Scientist: A phenylalanine on the target sits between the two helices of our 64-residue minibinder, touched by both. The target is a helix-turn-helix protein from Labrenzia sp. THAF35, or possibly one domain of it.

The target sequence is MEWHERLERKRLEKGISGAELGRLSGIKYDNVMKYLRGKVEKPRGDTLSRLASALGTTEKFLLYGDIEQTNGAATVNYDRATAAEFIKTSSQAYDQKVYNEAFDLTLELQKTFAKESLVGREDFQKALLLIYEAKLKNRT

The starting binder is QALKKFMKMLEKKRKRLRKILMKKLIGEGEVSEEDEEEVDDTVDKFFAINSNVIERQYRELQRQ

The two are predicted to dock like this:
């Protein structure tokens, strides 16, 4: 799920229009509509903070989805079960042992690669599929 | 200055990724040329998937 889809979902949950979201967030209507329609991949300045406040959520949730707080640090929950369903629909074969190994390896690679940068769930799942297919191929 | 630091950062990331993938995908046994090519291809694809993270890190270096 993309950040613009989470934004739209929260707008519908709160029961407000795009125009009212603009008034509550202090963002011009045209820009709010661009965000809701997915025209912007990376919002500028404090846009996420304003939208999150207007919707009663967090900018971390909008950007990354299921976020868990650990010692005051934000993390993205990649949800092993949800990602498994993505793999089942995206690969010709599902092997649970290979999947669990690929999931753990992908986490290790993302930590090494991104360090303290947050990686979106969609990009994680794309990387997971890449790693899963590679491990599956190299299994005898 | 920022570009040089960025290129060094990318080279370090590539070397780390390659080392991890050689160990975890191929193992510690005999490594063929085909295995090395597969690992290098996987590294390239992993970089492409994570291009947004790389771009953010470059912009962070430019602010310094």
């Amino acid at each position: 799920m993309e950040w613009h889809e989470r934004l739209e979902r929260k707008r519908l949950e709160k029961g407000i229009s795009g125009a009212e979201l603009g008034r509550l967030s202090g963002i011009k209507y045209d820009n709010v509509m661009k965000y809701l329609r997915g025209k912007v991949e990376k919002p500028r300045g404090d846009t996420l903070s304003r939208l999150a406040s207007a919707l009663g959520t967090t900018e971390k949730f909008l950007l990354y989805g299921d976020i868990e707080q650990t010692n005051g640090a934000a993390t993205v929950n990649y949800d092993r079960a949800t990602a498994a369903e993505f793999i089942k629909t995206s690969s010709q074969a599902y092997d649970q042992k290979v999947y669990n190994e690929a999931f753990d390896l992908t986490l290790e690679l993302q930590k090494t690669f991104a360090k303290e940068s947050l990686v979106g769930r969609e990009d994680f799942q794309k990387a997971l599929l890449l790693i899963y297919e590679a491990k599956l191929k190299n299994r005898t | 200055q920022a570009l040089k630091k960025f290129m060094k950062m990318l080279e370090k990331k590539r070397k780390r990724l390659r080392k991890i993938l050689m160990k975890k995908l191929i193992g510690e046994g005999e490594v063929s040329e085909e295995d090395e090519e597969e690992v290098d291809d996987t590294v390239d694809k992993f970089f492409a998937i994570n291009s947004n993270v790389i771009e953010r890190q470059y912009r962070e270096l430019q602010r310094q």

Colleague: Every structure and binding change here is a computational prediction, not an observation. That phenylalanine is Phe113. Residues numbered above 100 are the target's, and the rest are the binder's unless I say otherwise.

Scientist: Is combining phenylalanine 46 to leucine, valine 53 to isoleucine and isoleucine 54 to glycine favourable for binding?

Colleague: It is predicted to be very unfavourable, with no reliable bound structure. Originally Phe46 lies against Leu109, Gln110, Phe113 and Ala127, Val53 against Ala114, and Ile54 against Phe113. Glycine may both uncover Phe113 and loosen the second helix, but the effects can't be separated.

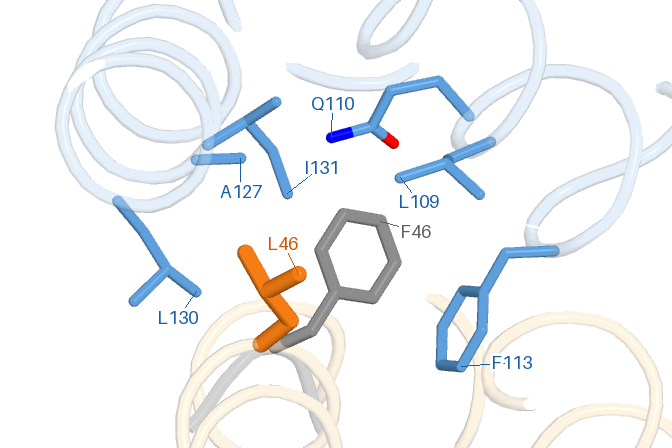
Phenylalanine 46 to leucine on the earlier pose, with the old side chain gray, the new orange, and target residues including Leu109, Phe113 and Ala127 blue. The close-ups each come from a single predicted structure, whose polar contacts are dashed; a bond that most other predictions lack is treated as absent in the text.

Scientist: Before I order threonine 42 to isoleucine, serine 51 to arginine and glutamate 55 to arginine, do they hurt binding?

Colleague: No, they are predicted to help, and this becomes the running best. Thr42 touches Leu130, while Ile42 also reaches Ile131, plausibly suiting that nonpolar patch better. Arg51 gains a salt bridge to the target's Glu2, and Arg55 grazes the target's Glu41. Any of them could contribute.

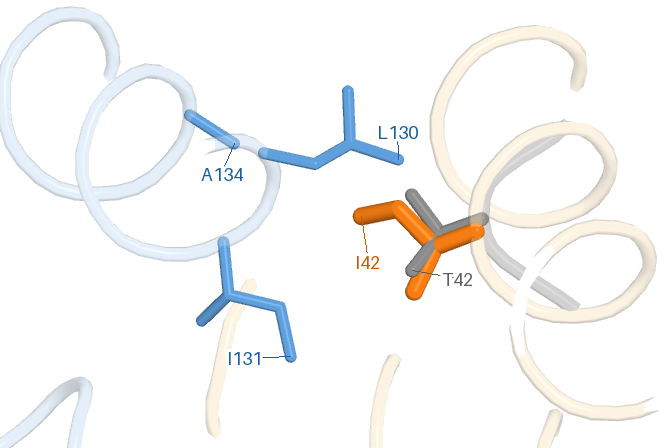
Threonine 42 to isoleucine on the new pose, beside target Leu130, Ile131 and Ala134.

Scientist: Which way does binding move with glutamate 34 to isoleucine, lysine 45 to glutamate and arginine 55 to lysine?

Colleague: Downward, in the prediction. Ile34 gains contact with Asn138 and Glu45 pairs with Lys126, while Lys55 sits free. On the first helix, however, Ile20 and the Lys24 salt bridge both let go of Glu108, which may outweigh those gains.

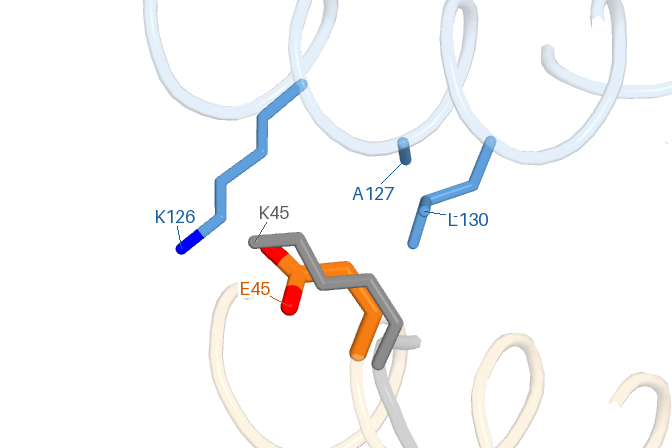
Lysine 45 to glutamate, beside target Lys126, Ala127 and Leu130.

Scientist: Do isoleucine 20 to arginine, isoleucine 42 to alanine and asparagine 52 to aspartate weaken the interaction?

Colleague: Yes, the modelled interaction weakens greatly, and no dependable pose emerges. Ile20 normally meets Glu108 and Leu109, and Ile42 covers Leu130 and Ile131, whereas Asn52 has no lasting partner. Adding charge at 20 and trimming 42 could spoil nonpolar packing on both helices.

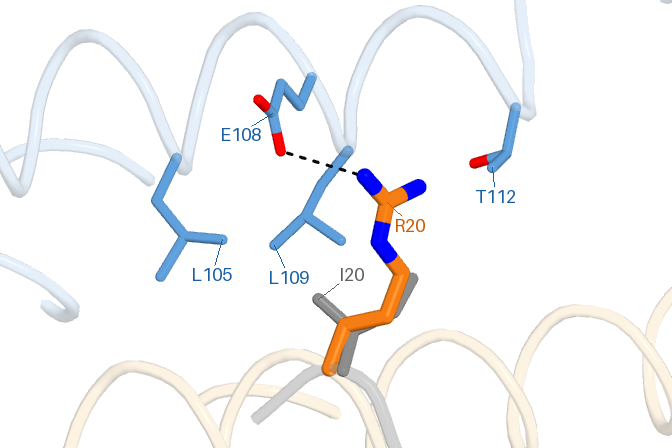
Isoleucine 20 to arginine, near target Leu105, Glu108, Leu109 and Thr112.

Scientist: Does the design with phenylalanine 46 to leucine, asparagine 50 to phenylalanine and arginine 51 to leucine lose affinity?

Colleague: No, predicted affinity is about the same, so the running best stands. Leu46 reaches only Ala127 and Leu130, and Leu51 drops the bridge to the target's Glu2. Phe50 gives up a hydrogen bond to Gln110 but spreads over Phe113, Val119, Asp123 and Ala127, perhaps compensating.

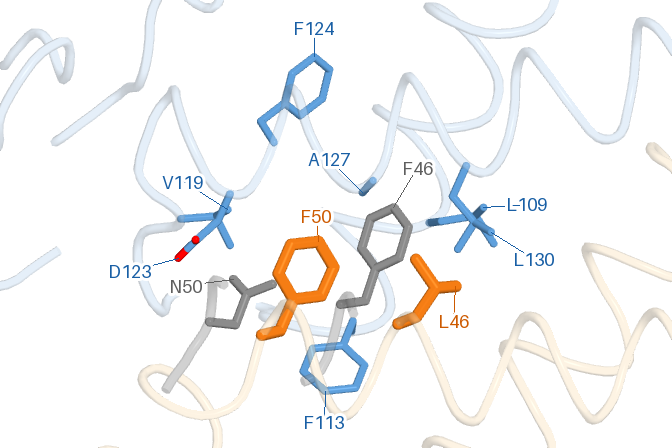
Phenylalanine 46 to leucine and asparagine 50 to phenylalanine, near target Phe113, Val119, Asp123 and Ala127.

Scientist: Explain what aspartate 35 to glutamine, glutamate 38 to methionine, lysine 45 to phenylalanine and asparagine 52 to proline do.

Colleague: They enhance predicted binding and are carried forward in the running best. Gln35 turns a glancing contact with Asn138 into a hydrogen bond. Met38 stays on Ala134 but gives up the salt bridge to Lys137. Phe45 covers Lys126, Ala127 and Leu130 as lysine does, and a ring may suit that largely nonpolar surface better than a positive charge beside Lys126. Pro52 has no stable partner. No single mutation can take the credit.

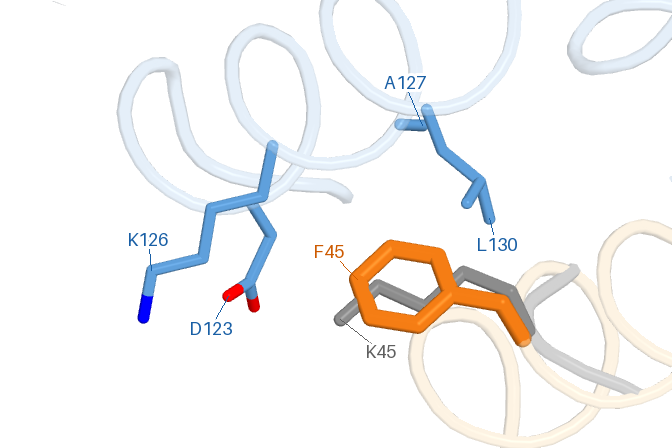
Lysine 45 to phenylalanine on the new pose, near target Lys126, Ala127 and Leu130.

Scientist: Are isoleucine 20 to valine, lysine 24 to leucine, isoleucine 42 to tyrosine and arginine 56 to tyrosine favourable together?

Colleague: Strongly unfavourable, as computed. Leu24 gains Ile131 and Lys135, and Tyr56 finds the target's Leu63 and Tyr64. But positions 20 and 24 lose Glu108, salt bridge included, Tyr42 loses Ile131, and Lys13 leaves Phe113. The new contacts apparently can't replace the old.

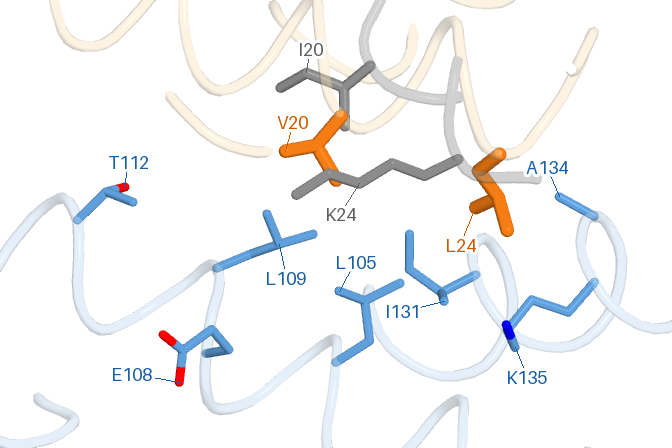
Lysine 24 to leucine and isoleucine 20 to valine, near target Leu105, Glu108 and Leu109.

Scientist: Would ordering lysine 24 to methionine, isoleucine 42 to methionine, isoleucine 54 to phenylalanine and arginine 63 to phenylalanine cost me binding?

Colleague: Yes, predicted binding suffers badly. Met24 keeps Leu105 but has no charge to pair with Glu108, and Met42 keeps Leu130 but misses Ile131. Phe54 still meets Phe113, and position 63 stays unengaged. Arg16 and Leu17 also leave Thr112, suggesting a poorly seated first helix.

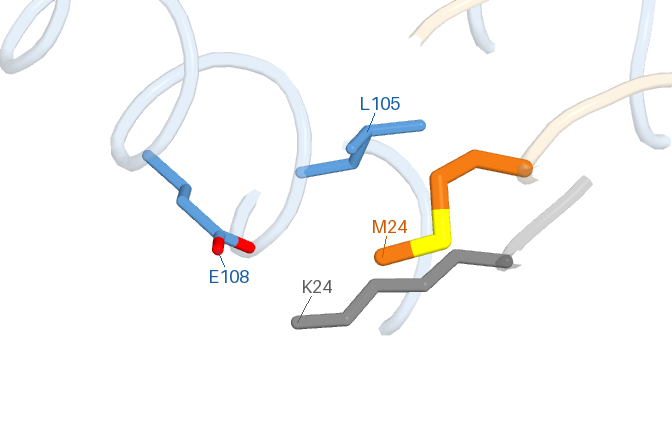
Lysine 24 to methionine, beside target Leu105 and Glu108.

Scientist: Where does binding go with lysine 13 to leucine, leucine 17 to lysine, phenylalanine 46 to proline and isoleucine 49 to valine?

Colleague: Steeply downward in the prediction, leaving the binder's placement uncertain. In the running best, Lys13, Leu17 and Phe46 all flank Phe113, and Ile49 rests on Val119 and Asp123. Proline removes the central ring and may distort the helix, while Lys17 puts charge at a largely nonpolar site.

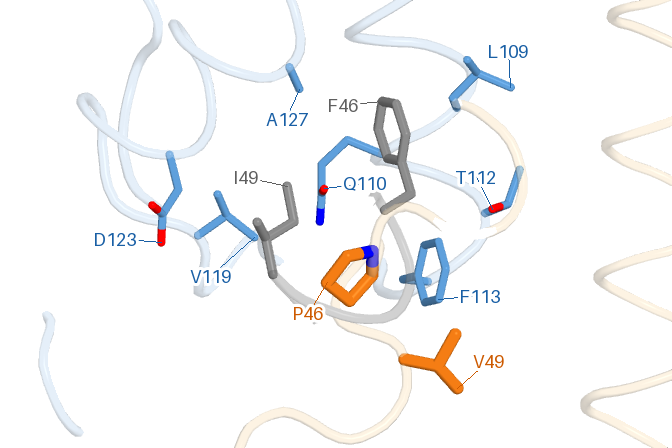
Phenylalanine 46 to proline and isoleucine 49 to valine on the earlier pose, near target Leu109, Phe113, Val119 and Asp123.

Scientist: Is the interaction weakened by lysine 13 to proline, leucine 17 to isoleucine, lysine 24 to phenylalanine and glutamine 57 to leucine?

Colleague: Yes, it is expected to be far weaker. Pro13 loses Phe113 and the hydrogen bond to the Thr112 backbone, and may disturb its helix. Ile17 keeps leucine's partners, and Leu57 sits free. Phe24 trades Glu108 for broader packing that includes Ala102 and Ile131, while Phe46 slips off Phe113.

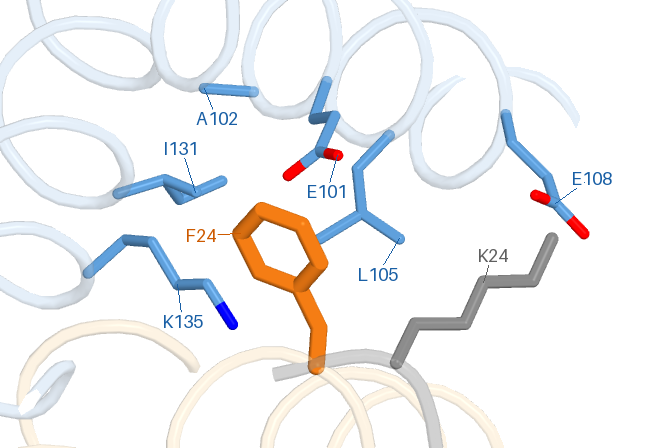
Lysine 24 to phenylalanine, near target Ala102, Leu105, Glu108 and Ile131.

Scientist: Is affinity lost with glutamine 35 to aspartate, phenylalanine 45 to leucine, phenylalanine 47 to alanine and arginine 51 to glutamate?

Colleague: Yes, a great deal of predicted affinity. Asp35 loses the Asn138 hydrogen bond, Ala47 hardly reaches Phe113, and Phe46 leaves that ring too. Leu45 keeps the same neighbours, and position 51 has no lasting contact before or after, so I suspect the losses at Phe113 and Asn138.

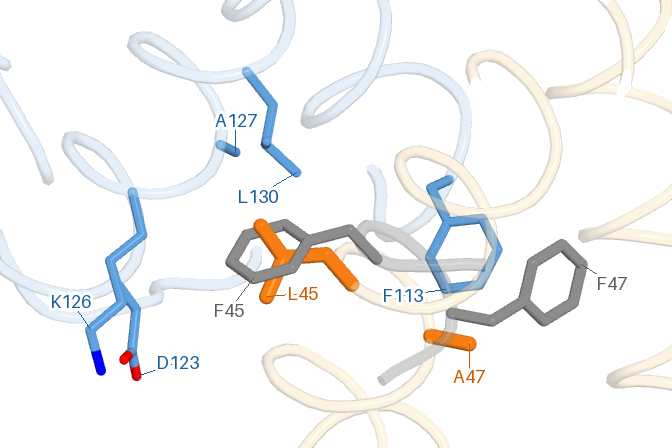
Phenylalanine 45 to leucine and phenylalanine 47 to alanine, near target Phe113, Lys126 and Leu130.

Scientist: What do lysine 13 to glutamate, leucine 17 to lysine, phenylalanine 45 to leucine and isoleucine 49 to valine do to binding?

Colleague: They severely impair modelled binding. Glu13 abandons Thr112 and Phe113, and Arg16 leaves Thr112. Lys17 hydrogen-bonds to Thr112 but loses Leu109, Leu45 loses Leu130, and Val49 keeps its partners. Thinner nonpolar contact on both helices is a likely cost.

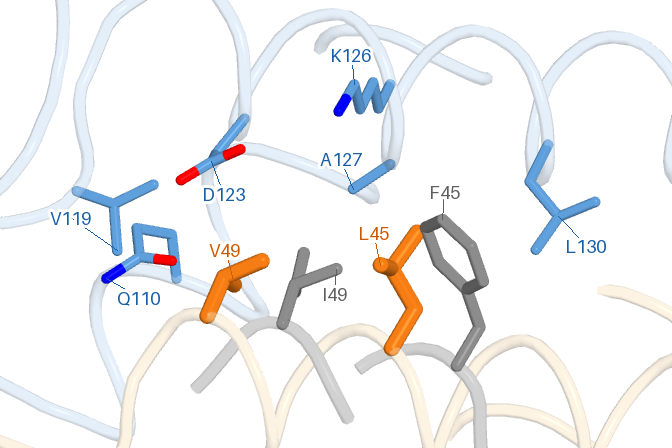
Phenylalanine 45 to leucine and isoleucine 49 to valine, near target Val119, Asp123, Lys126 and Leu130.

Scientist: State whether leucine 21 to glutamine, leucine 25 to glutamate, isoleucine 42 to leucine and phenylalanine 46 to tryptophan are favourable.

Colleague: Very unfavourable, by prediction. Trp46 keeps most of phenylalanine's neighbours but loses Phe113, and Leu42 loses Ile131. Gln21 remains on Leu109, and Glu25 lies against Leu105, Ile131 and Ala134. Burying those polar groups may be costly, even with Glu25 bonding to the Lys135 backbone.

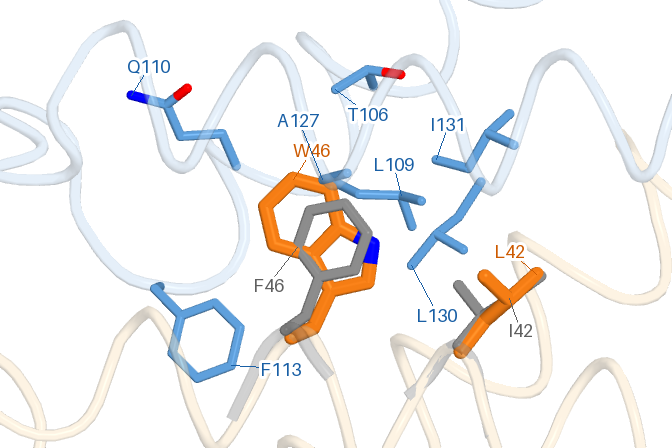
Phenylalanine 46 to tryptophan and isoleucine 42 to leucine on the new pose, near target Phe113, Leu130 and Ile131.

Scientist: Before isoleucine 20 to valine, phenylalanine 45 to tyrosine and asparagine 50 to serine go on the order sheet, do they hurt?

Colleague: Yes, computed binding suffers heavily. Tyr45 adds a hydrogen bond to Asp123, but Val20 only grazes Leu109, and Ser50 loses the Gln110 hydrogen bond and most contact with Phe113. Both may be too short to sit well. Lys13 and Arg16 also release Thr112.

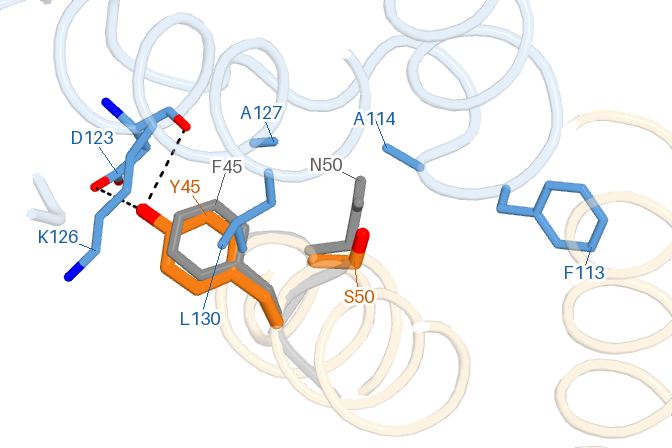
Phenylalanine 45 to tyrosine and asparagine 50 to serine on the new pose, near target Phe113, Asp123 and Lys126.

Scientist: Which direction does binding take with leucine 17 to serine, isoleucine 20 to leucine, isoleucine 26 to methionine and phenylalanine 47 to tryptophan?

Colleague: Downward, as modelled. Leu20 adds Leu105, Met26 settles on Asn138, and Trp47 stays on Phe113. But where Leu17 spans Leu109, Thr112 and Phe113, the small Ser17 merely brushes Leu109, and Lys13 leaves Phe113. That gap may outweigh the gains.

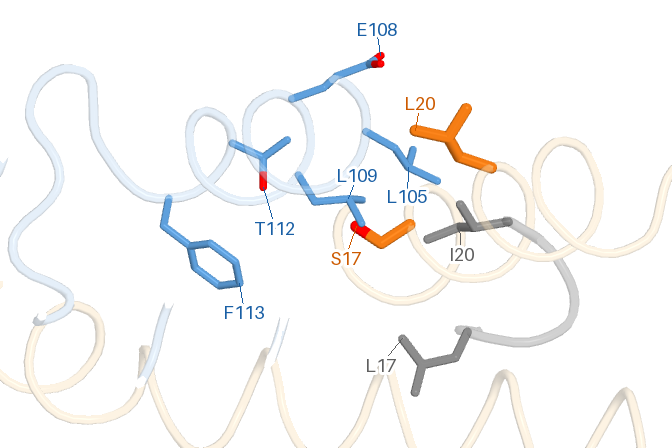
Isoleucine 20 to leucine and leucine 17 to serine, near target Leu105, Leu109, Thr112 and Phe113.

Scientist: Does a design with glutamine 35 to leucine, phenylalanine 46 to leucine and arginine 56 to isoleucine lose affinity?

Colleague: No, predicted affinity is roughly preserved, and the running best stays. Leu46 covers less but holds Leu109 and Phe113, and Ile56 loses only a faint touch on Leu118. The hydrogen bond from 35 to Asn138 and Lys24's bridge to Glu108 both vanish, and the contacts don't explain why that costs so little.

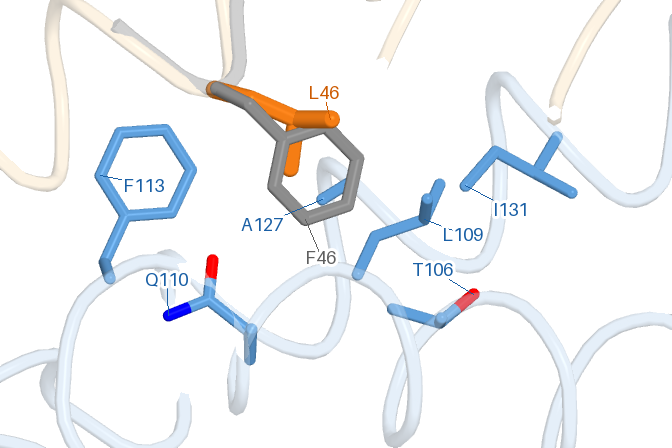
Phenylalanine 46 to leucine, near target Leu109, Phe113, Ala127 and Ile131.

Scientist: Do glutamine 35 to aspartate, glutamate 36 to aspartate, methionine 38 to glutamate and phenylalanine 47 to alanine weaken the interaction?

Colleague: Yes, drastically in the prediction, with no trustworthy complex. The running best has Gln35 on Asn138, Met38 on Ala134 and Phe47 on Phe113, with Glu36 free. Asp35 and Ala47 again appear together in a large drop, so I can't divide the blame.

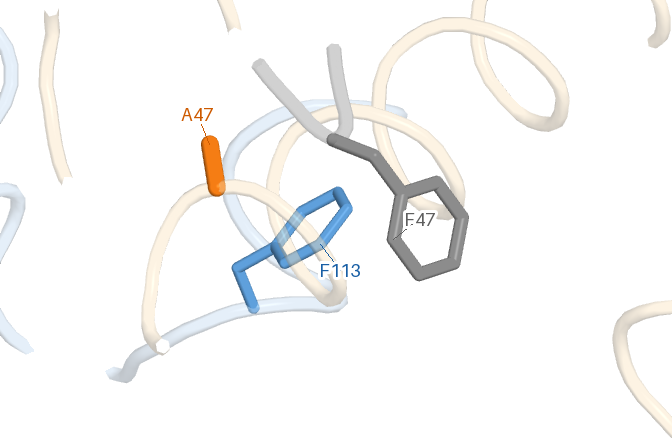
Phenylalanine 47 to alanine on the earlier pose, beside target Phe113.

Scientist: Is affinity lost with leucine 21 to valine, phenylalanine 45 to tyrosine and phenylalanine 47 to methionine?

Colleague: Yes, computed affinity falls. Each keeps its partners, including Leu109 for Val21 and Phe113 for Met47, so the direct contacts don't explain it. Lys13 loses Thr112 and Phe113, and Arg16 loses Thr112, hinting that the first helix shifts.

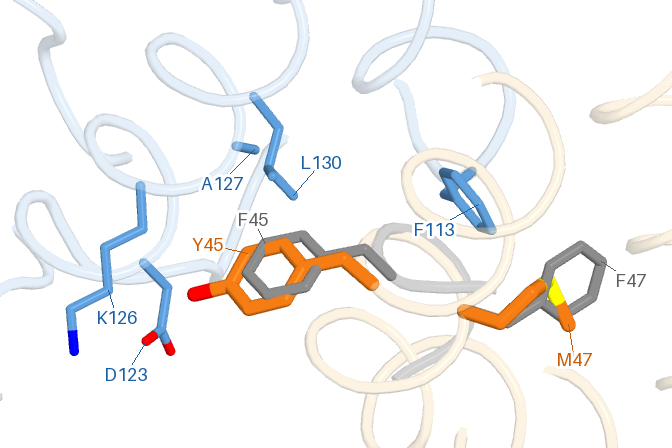
Phenylalanine 45 to tyrosine and phenylalanine 47 to methionine, near target Phe113, Lys126 and Leu130.

Scientist: Explain the effect of leucine 17 to asparagine, isoleucine 26 to valine, phenylalanine 45 to tyrosine and arginine 56 to lysine.

Colleague: They leave predicted binding essentially unchanged and aren't carried forward. Asn17 retains Leu109 and Phe113 and hydrogen-bonds to Thr112, perhaps because its shape resembles leucine's. Tyr45 covers the same patch as phenylalanine, and positions 26 and 56 have little contact either way.

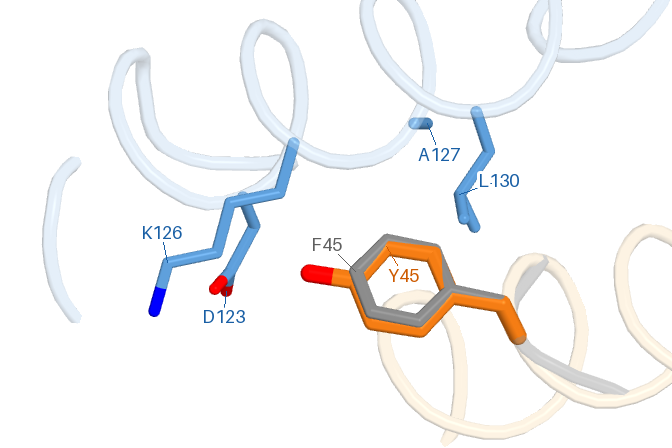
Phenylalanine 45 to tyrosine on the new pose, near target Lys126, Ala127 and Leu130.

Scientist: Which design is best overall?

Colleague: The one carrying Ile42, Arg51 and Arg55 together with Gln35, Met38, Phe45 and Pro52. It is predicted to bind better than the start, with a confidently modelled interface.

Its sequence is QALKKFMKMLEKKRKRLRKILMKKLIGEGEVSEEQEEMVDDIVDFFFAINRPVIRRQYRELQRQ

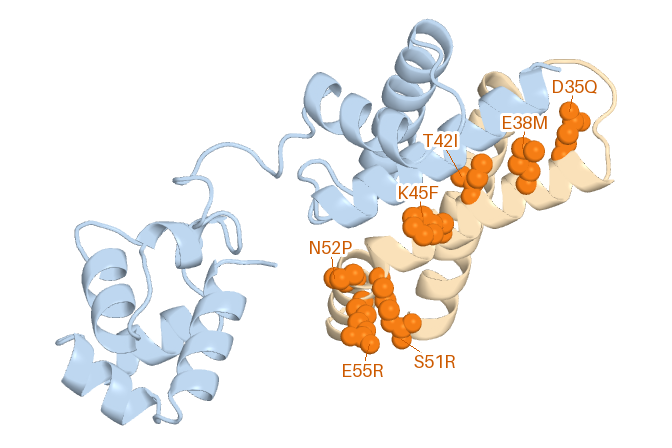
The final complex, with the target pale blue, the binder pale orange and side chains that differ from the start as orange spheres.

Scientist: So what does this target want from a binder?

Colleague: The predictions favour enclosing Phe113 with Lys13, Leu17, Phe46, Phe47, Asn50 and Ile54. Beside it, they favour nonpolar side chains: Ile20 and Leu21 on Leu109, Leu25 and Met38 on Ala134, Ile42 across Leu130 and Ile131, a ring at 45, and Ile49 on Val119. Polar links complete the interface, from Lys13 to the Thr112 backbone, Asn50 to Gln110, Lys24 to Glu108 and Gln35 to Asn138, though the last three are each absent from a design that holds level.

Leucine at 46, asparagine at 17 and phenylalanine at 50 are tolerated in some combinations. Because the mutations come in groups, the cautions are inferences. The predictions argue against proline at 13 or 46, very small side chains at 17, 42, 47, 50 or 54, and charges at 17, 20 or 25. They also give no reward for extra contacts at the edges when the grip around Thr112 and Phe113 loosens.